A methionine, set among the charged and polar side chains of a helical surface, is the most distinctive residue of this site. The target is a Tlp homolog from Eubacteriales, possibly just one domain of it, and the binder is a 117-residue nanobody. All structures here are computed, and each outcome reflects a predicted interface, not a measured affinity.

Target sequence: MDINMKQTKNPDNRVAEEERVKTKINKTMHNAEVANEILEKTNDDLLKKRLIEKNSRRQDAVRKMKEEIDEDKT

Starting nanobody: QVQLQESGGGLVQPGGSLRLSCAASGSLEDFDIVGWYRQAPGKQREPVAISKDFESPDYAEPVKGRFTISRDNAQNKVYLQMNSLKPEDTAVYYCWLGNVFAGISSWGQGTQVTVSS

Backbone model:
């Protein structure tokens, strides 16, 4: 049995954290899809601006989360 | 505007296989949805395979188990592997990319797939 002696916690914590990040990415993408559906149907310019800005922040967050997953695999 | 060009179509016998490629003029990493649609003569364009990050691809019922979508971000290409082809798969196949955050998308120009004996 090859136990990684440098790990101070259960190895499942790393796998569980990666799955949590992937789930958050998928939720963020889903929320952006919902915002786009609202954008297509609304005539409220202030709401449109807020949804566009929110989606821009969602995109940045997803890019950072993807980078964290890739770094952990090296 | 990213430009898309499909290739790999052609004439194939029933039961055969084809691999479609879609080359993008820019980075695929700017797009979080990739997909393939098809349009048979006299029919509306319909989705065939849609892939979003970190989700299993979604396939139209007639192609489940026979078609596989994939992407290669390093080469800026999207693929559709089509196995066990049937005459009803005859159509023009279009590549499609979407950025769900910016609400933008781009269509390819299409490649003809003909399945006939």
């Amino acid at each position: 049995m090859d136990i990684n002696m440098k790990q101070t916690k259960n190895p499942d914590n790393r796998v569980a954290e990666e799955e949590r990040v992937k789930t958050k990415i998928n939720k963020t993408m889903h929320n952006a899809e919902v915002a786009n559906e609202i954008l297509e149907k609304t005539n409220d310019d202030l709401l449109k601006k807020r949804l566009i800005e929110k989606n821009s922040r969602r995109q940045d967050a997803v890019r950072k989360m993807k980078e964290e997953i890739d770094e952990d695999k090296t | 505007q990213v430009q898309l060009q499909e290739s790999g179509g052609g004439l194939v016998q029933p039961g055969g296989s084809l691999r479609l490629s879609c080359a993008a003029s820019g980075s695929l990493e700017d797009f979080d949805i990739v997909g393939w649609y098809r349009q048979a003569p006299g029919k509306q364009r319909e989705p065939v395979a849609i892939s979003k990050d970190f989700e299993s691809p979604d396939y139209a019922e007639p192609v489940k188990g026979r078609f596989t979508i994939s992407r290669d971000n390093a080469q800026n290409k999207v693929y559709l592997q089509m196995n066990s082809l049937k005459p009803e798969d005859t159509a023009v196949y279009y590549c499609w990319l979407g950025n769900v955050f910016a609400g933008i998308s781009s269509w390819g120009q299409g490649t003809q797939v003909t399945v006939s004996s």

Numbering runs sequentially along each chain, not by an antibody scheme. Every substitution is in the nanobody, and each mutant is compared with the working design, the best so far. At first this is the starting nanobody, which cannot be placed confidently on the target.

Q: What does Asp30Asn do in CDR1?

A: Predicted binding is about the same. Removing this negative charge leaves the nanobody's position just as uncertain, so there are no reliable contacts to compare.

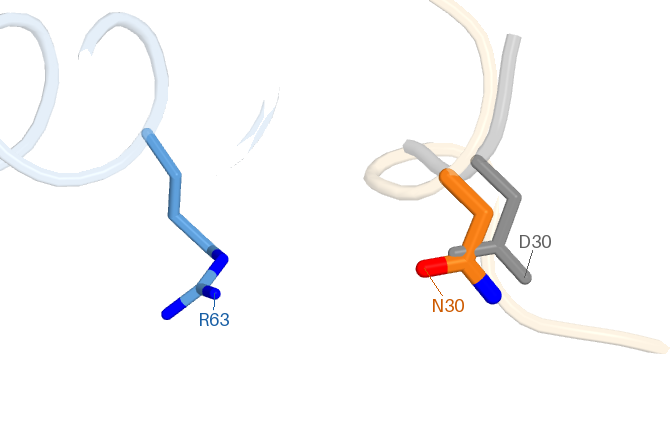
Asp30Asn near target Arg63, with the old side chain gray, the new one orange and the target's residues blue. Only one of the repeated predictions is pictured each time, with dashes for its possible hydrogen bonds; some don't hold up in repeat predictions, and the text doesn't count them.

Q: How does Ile33Asn, also in CDR1, fare?

A: It is predicted to bind worse. A hydrophobic side chain becomes polar, but neither version docks convincingly, so contacts cannot explain the loss.

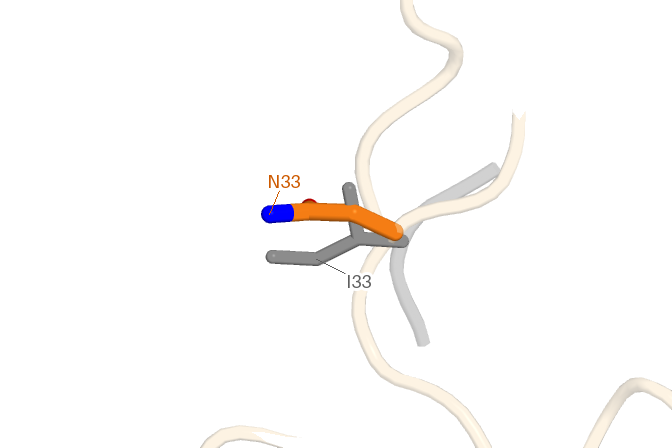
Ile33Asn, with the old binder laid onto the new pose and no target residue near enough to draw.

Q: What follows from Asn99Leu with Phe101Ile in CDR3?

A: The pair is predicted to impair binding. One position turns hydrophobic and the other loses its aromatic ring. With no dependable pose before or after, the cause stays open.

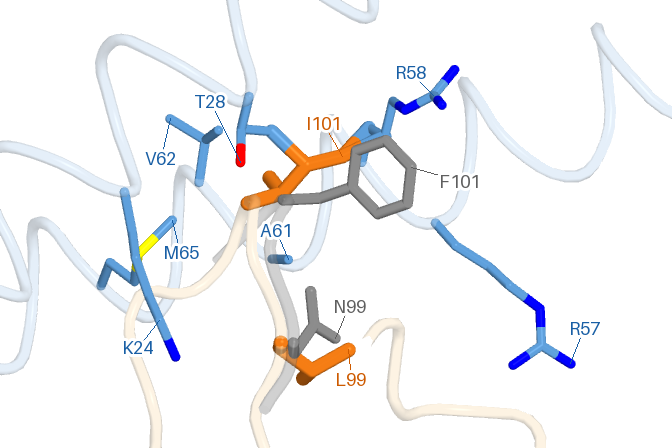
Asn99Leu and Phe101Ile near target Thr28, Arg58 and Val62, with the old binder laid onto the new pose.

Q: What about Asp32Glu in CDR1?

A: This is a predicted gain, and it enters the working design. A credible pose appears, with Glu32 resting against the target's Met29. Glutamate keeps the charge and adds one methylene, which may help this pose form, though the uncertain earlier structure prevents a direct comparison.

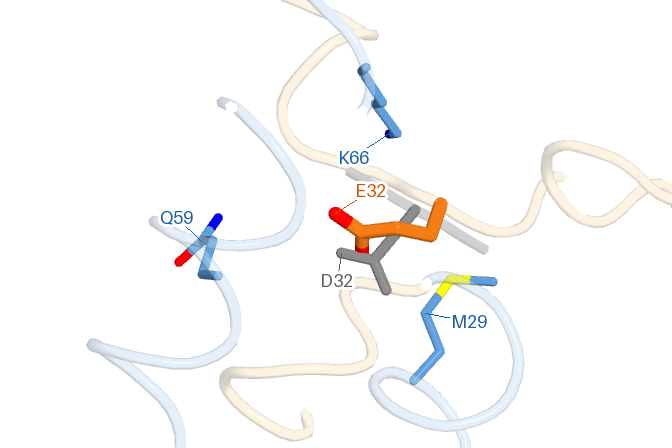
Asp32Glu with target Met29, Gln59 and Lys66.

Q: How does Glu29Asp in CDR1 compare?

A: Predicted binding hardly moves. Neither acid at nanobody position 29 holds a consistent contact with the target. Elsewhere, the nanobody's Phe54 slips off target Ile69 at no evident cost.

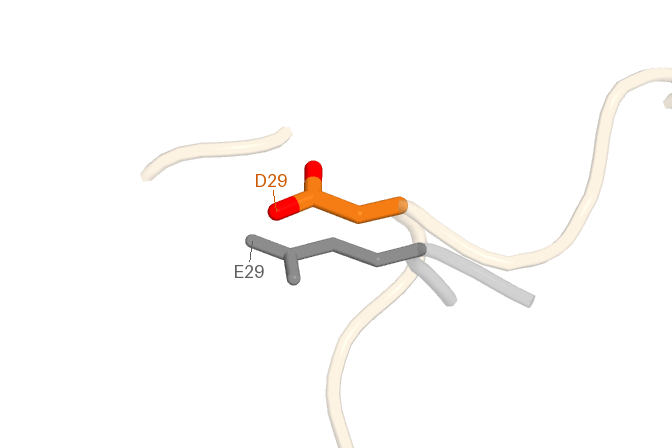
Glu29Asp, with no target residue close enough to show.

Q: What is the effect of Glu55Gln in CDR2?

A: The mutant is predicted to bind better and becomes the working design. Glu55 only grazed the target's Asn26, whereas Gln55 settles against it. An amide is probably easier than a carboxylate to hold against this neutral neighbour, since it gives up water more readily.

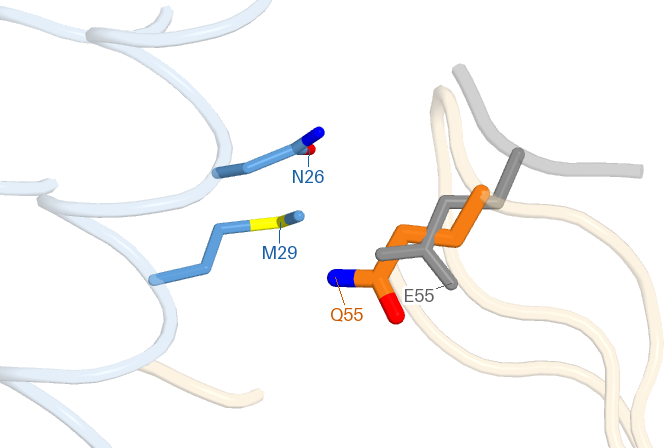
Glu55Gln with target Asn26 and Met29.

Q: What does Glu29Asp do in this background?

A: The prediction is essentially unchanged. Both acids just brush the target's Lys66, which suggests that side-chain length matters little at this peripheral position.

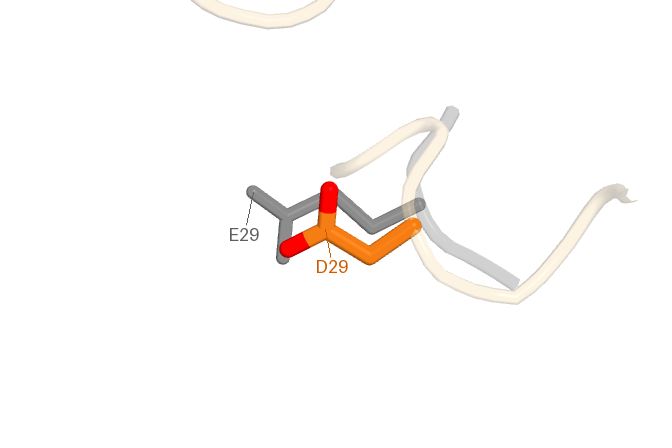
Glu29Asp, with no target residue within drawing range.

Q: How do Asp53Asn in CDR2 and Val100Tyr in CDR3 fare together?

A: They bring a large predicted loss, and the pose becomes unreliable. Asp53 had formed a salt bridge with target Lys66. Val100 had nestled against target Met29 and Glu33, its backbone hydrogen-bonded to Asn36. Asparagine cannot make the bridge and tyrosine may be too bulky for valine's place, but the two effects cannot be separated here.

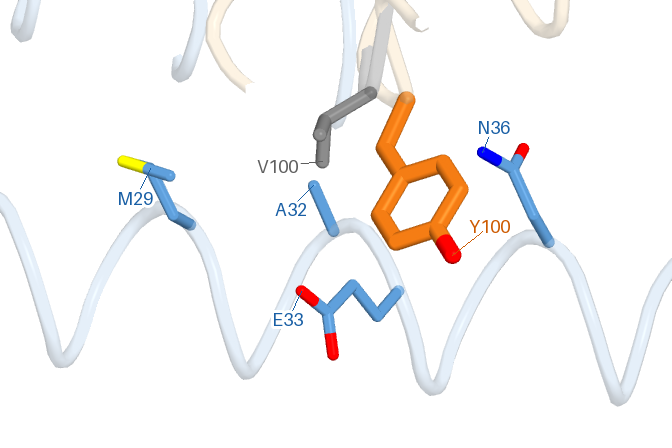
Val100Tyr with target Met29, Ala32, Glu33 and Asn36.

Q: What happens with Phe101Pro in CDR3?

A: It is predicted to bind far worse, with no trustworthy pose. Phe101 lay against the target's Met29, Ala32, Arg58, Gln59 and Val62, and its backbone hydrogen-bonded to Asn55. Proline offers much less surface, restricts the loop and lacks a backbone NH, so it probably cannot replace this aromatic anchor.

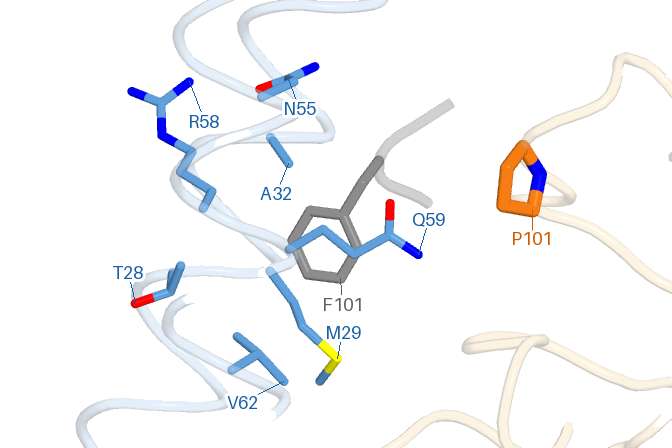
Phe101Pro laid onto the earlier design's pose, with target Met29, Ala32, Asn55, Arg58 and Val62.

Q: And Phe54Asn in CDR2?

A: No real change is predicted. Phe54 covered the target's Lys22, Ile25, Lys66 and Ile69, while Asn54 reaches only Lys22. The contacts do not explain why so much packing is dispensable. Phe54 stays.

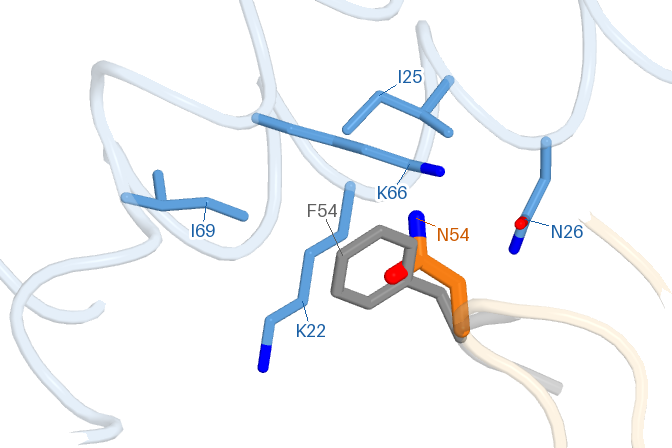
Phe54Asn with target Lys22, Ile25, Lys66 and Ile69.

Q: What comes of Asp53Leu with Asp58Asn, both in CDR2?

A: The pair is predicted to improve binding, and both are kept. Position 53 trades its salt bridge with target Lys66 for leucine packing on Met29 and Lys66, whose long carbon chain suits a hydrophobic partner. Position 58 has no lasting contact in either form. Meanwhile, the nanobody's Glu29 gains a backbone hydrogen bond to Lys66, and Phe54 leaves that lysine. Leucine is the likelier contributor, though it is not tested alone.

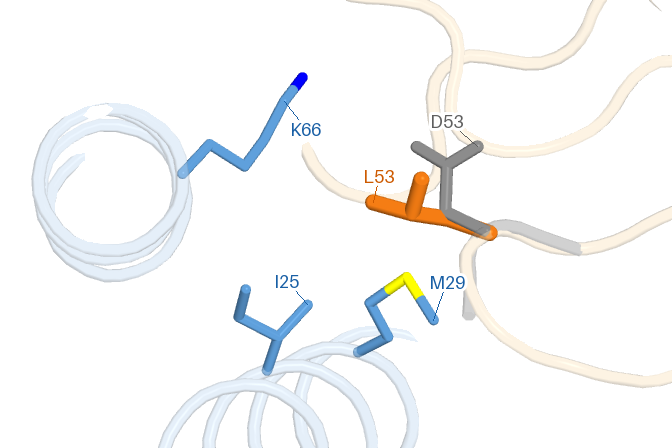
Asp53Leu with target Ile25, Met29 and Lys66.

Q: How does Gly98Arg in CDR3 fare?

A: A predicted gain carries it into the working design. Glycine made no stable contact, but arginine lies against the target's Glu33 and forms a salt bridge with it. That pairing apparently outweighs the loss of three nanobody contacts: Lys52's own bridge to Glu33, Asp30's bridge to Arg63 and Glu29's backbone hydrogen bond to Lys66.

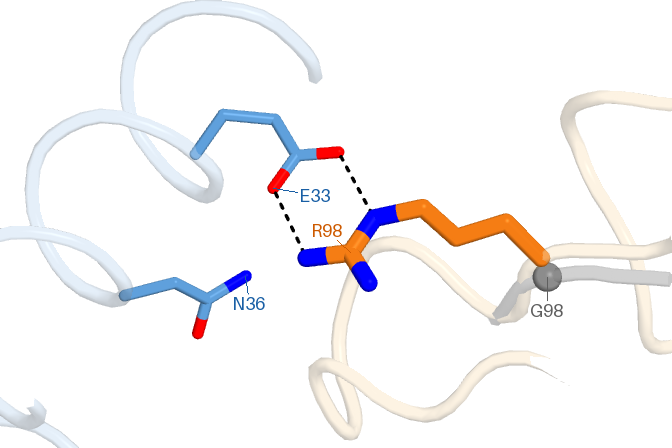
Gly98Arg with target Glu33 and Asn36.

Q: What does Gly103Ile do in the same loop?

A: It is predicted to impair binding severely. Isoleucine presses on target Asn36, which glycine only skimmed, but Arg98 loses its bridge to Glu33. The earlier contacts of the nanobody's Glu29, Asp30 and Lys52 return without making up the loss. A branched side chain may push CDR3 out of a shape that glycine allows.

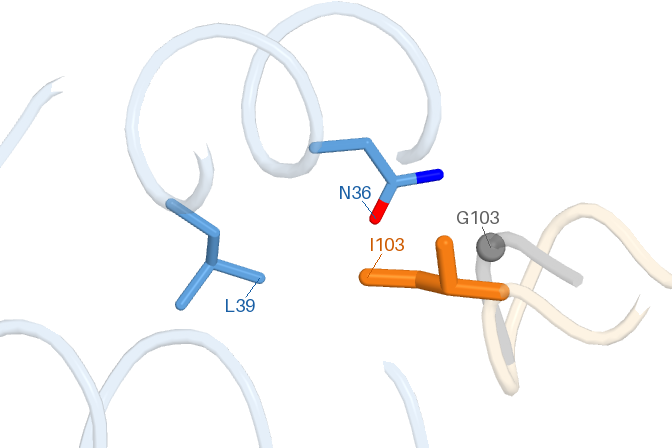
Gly103Ile with target Asn36 and Leu39.

Q: What is the result of Glu32Ala in CDR1 with Phe101Asp in CDR3?

A: The mutant is predicted to bind much worse and no longer docks with confidence. Glu32 had leaned on target Met29, and Phe101 on Thr28, Met29, Ala32, Arg58, Gln59 and Val62. Putting a small acid in the ring's place is a plausible cause, consistent with Phe101Pro, but the shortening at position 32 may also count.

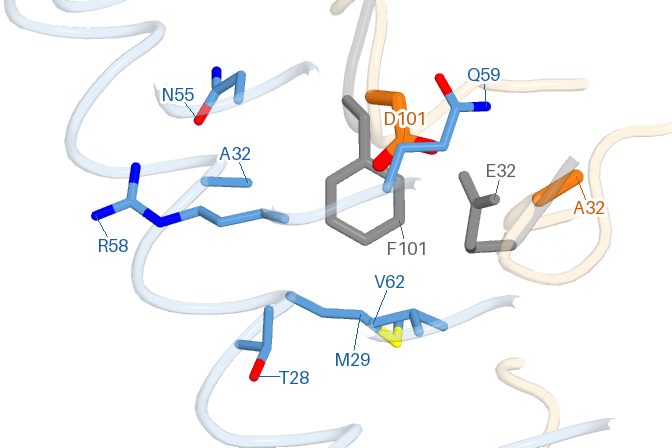
Glu32Ala and Phe101Asp laid onto the earlier design's pose, with target Thr28, Met29, Arg58 and Val62.

Q: How does Phe54Tyr in CDR2 compare?

A: Predicted binding stays level. Tyrosine keeps the contacts with target Lys22, Ile25 and Ile69 and adds Lys66. Taken with Phe54Asn, this suggests a tolerant position where more contact need not help.

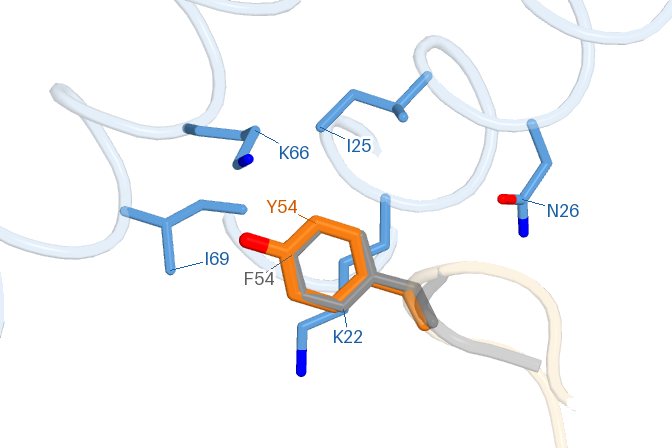
Phe54Tyr with target Lys22, Ile25, Lys66 and Ile69.

Q: What about Asp30Phe in CDR1?

A: It makes little predicted difference. Neither side chain engages the target consistently, so the new ring seems to find nothing useful to cover.

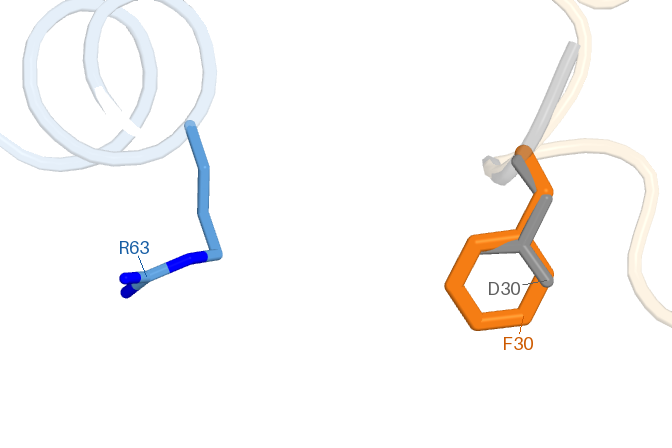
Asp30Phe near target Arg63.

Q: What do Glu32Asp in CDR1 and Gln55Lys in CDR2 do together?

A: The prediction is about even, and neither is kept. Asp32 still rests on target Met29 and adds a salt bridge to Lys66, while Lys55 retains the contact with Asn26. The nanobody's Glu29 regains its backbone hydrogen bond to Lys66 and Asp30 its bridge to Arg63, but Leu53 comes away from Met29 and Lys66. These shifts may cancel. Glutamate's extra length is evidently not required for reaching Met29 in this background.

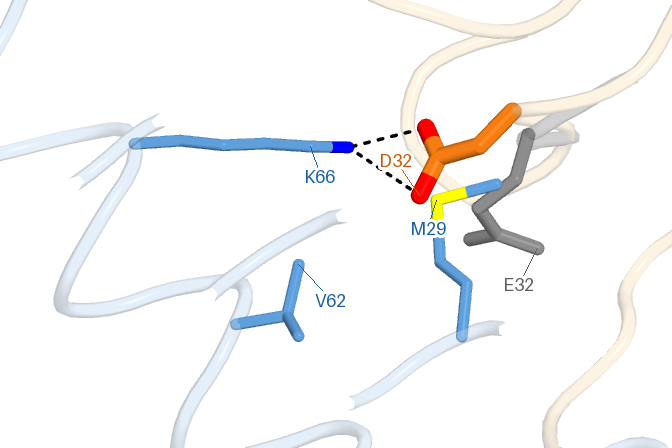
Glu32Asp with target Met29, Val62 and Lys66.

The best design overall carries Asp32Glu, Asp53Leu, Glu55Gln, Asp58Asn and Gly98Arg. It is predicted to bind far better than the starting nanobody, with a confidently modelled interface.

Final sequence: QVQLQESGGGLVQPGGSLRLSCAASGSLEDFEIVGWYRQAPGKQREPVAISKLFQSPNYAEPVKGRFTISRDNAQNKVYLQMNSLKPEDTAVYYCWLRNVFAGISSWGQGTQVTVSS

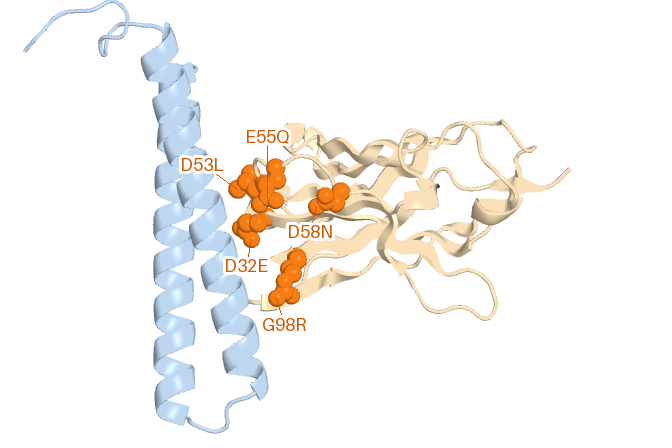
The final complex, with the target pale blue, the binder pale orange and side chains that differ from the start as orange spheres.

The predictions favor a binder that surrounds the target's Met29, here with Glu32, Leu53, Val100 and Phe101. They favor an aromatic ring at 101, spanning target Thr28, Ala32, Arg58, Gln59 and Val62, and arginine at 98 to pair with Glu33. A compact valine at 100, its backbone bonded to Asn36, and a hydrophobic leucine at 53 also appear suitable, though neither is tested alone. Position 55, facing target Asn26, does better in the models with glutamine than with glutamate, and an acid suits position 32. Nanobody positions 29, 30 and 54 tolerate the substitutions tried.

The predictions argue against giving up the ring at 101, putting a bulky branched residue in place of Gly103 and, less certainly, enlarging Val100. Extra contacts bring no expected benefit when they come at the expense of the packing around Met29 or the bridge from Arg98 to Glu33.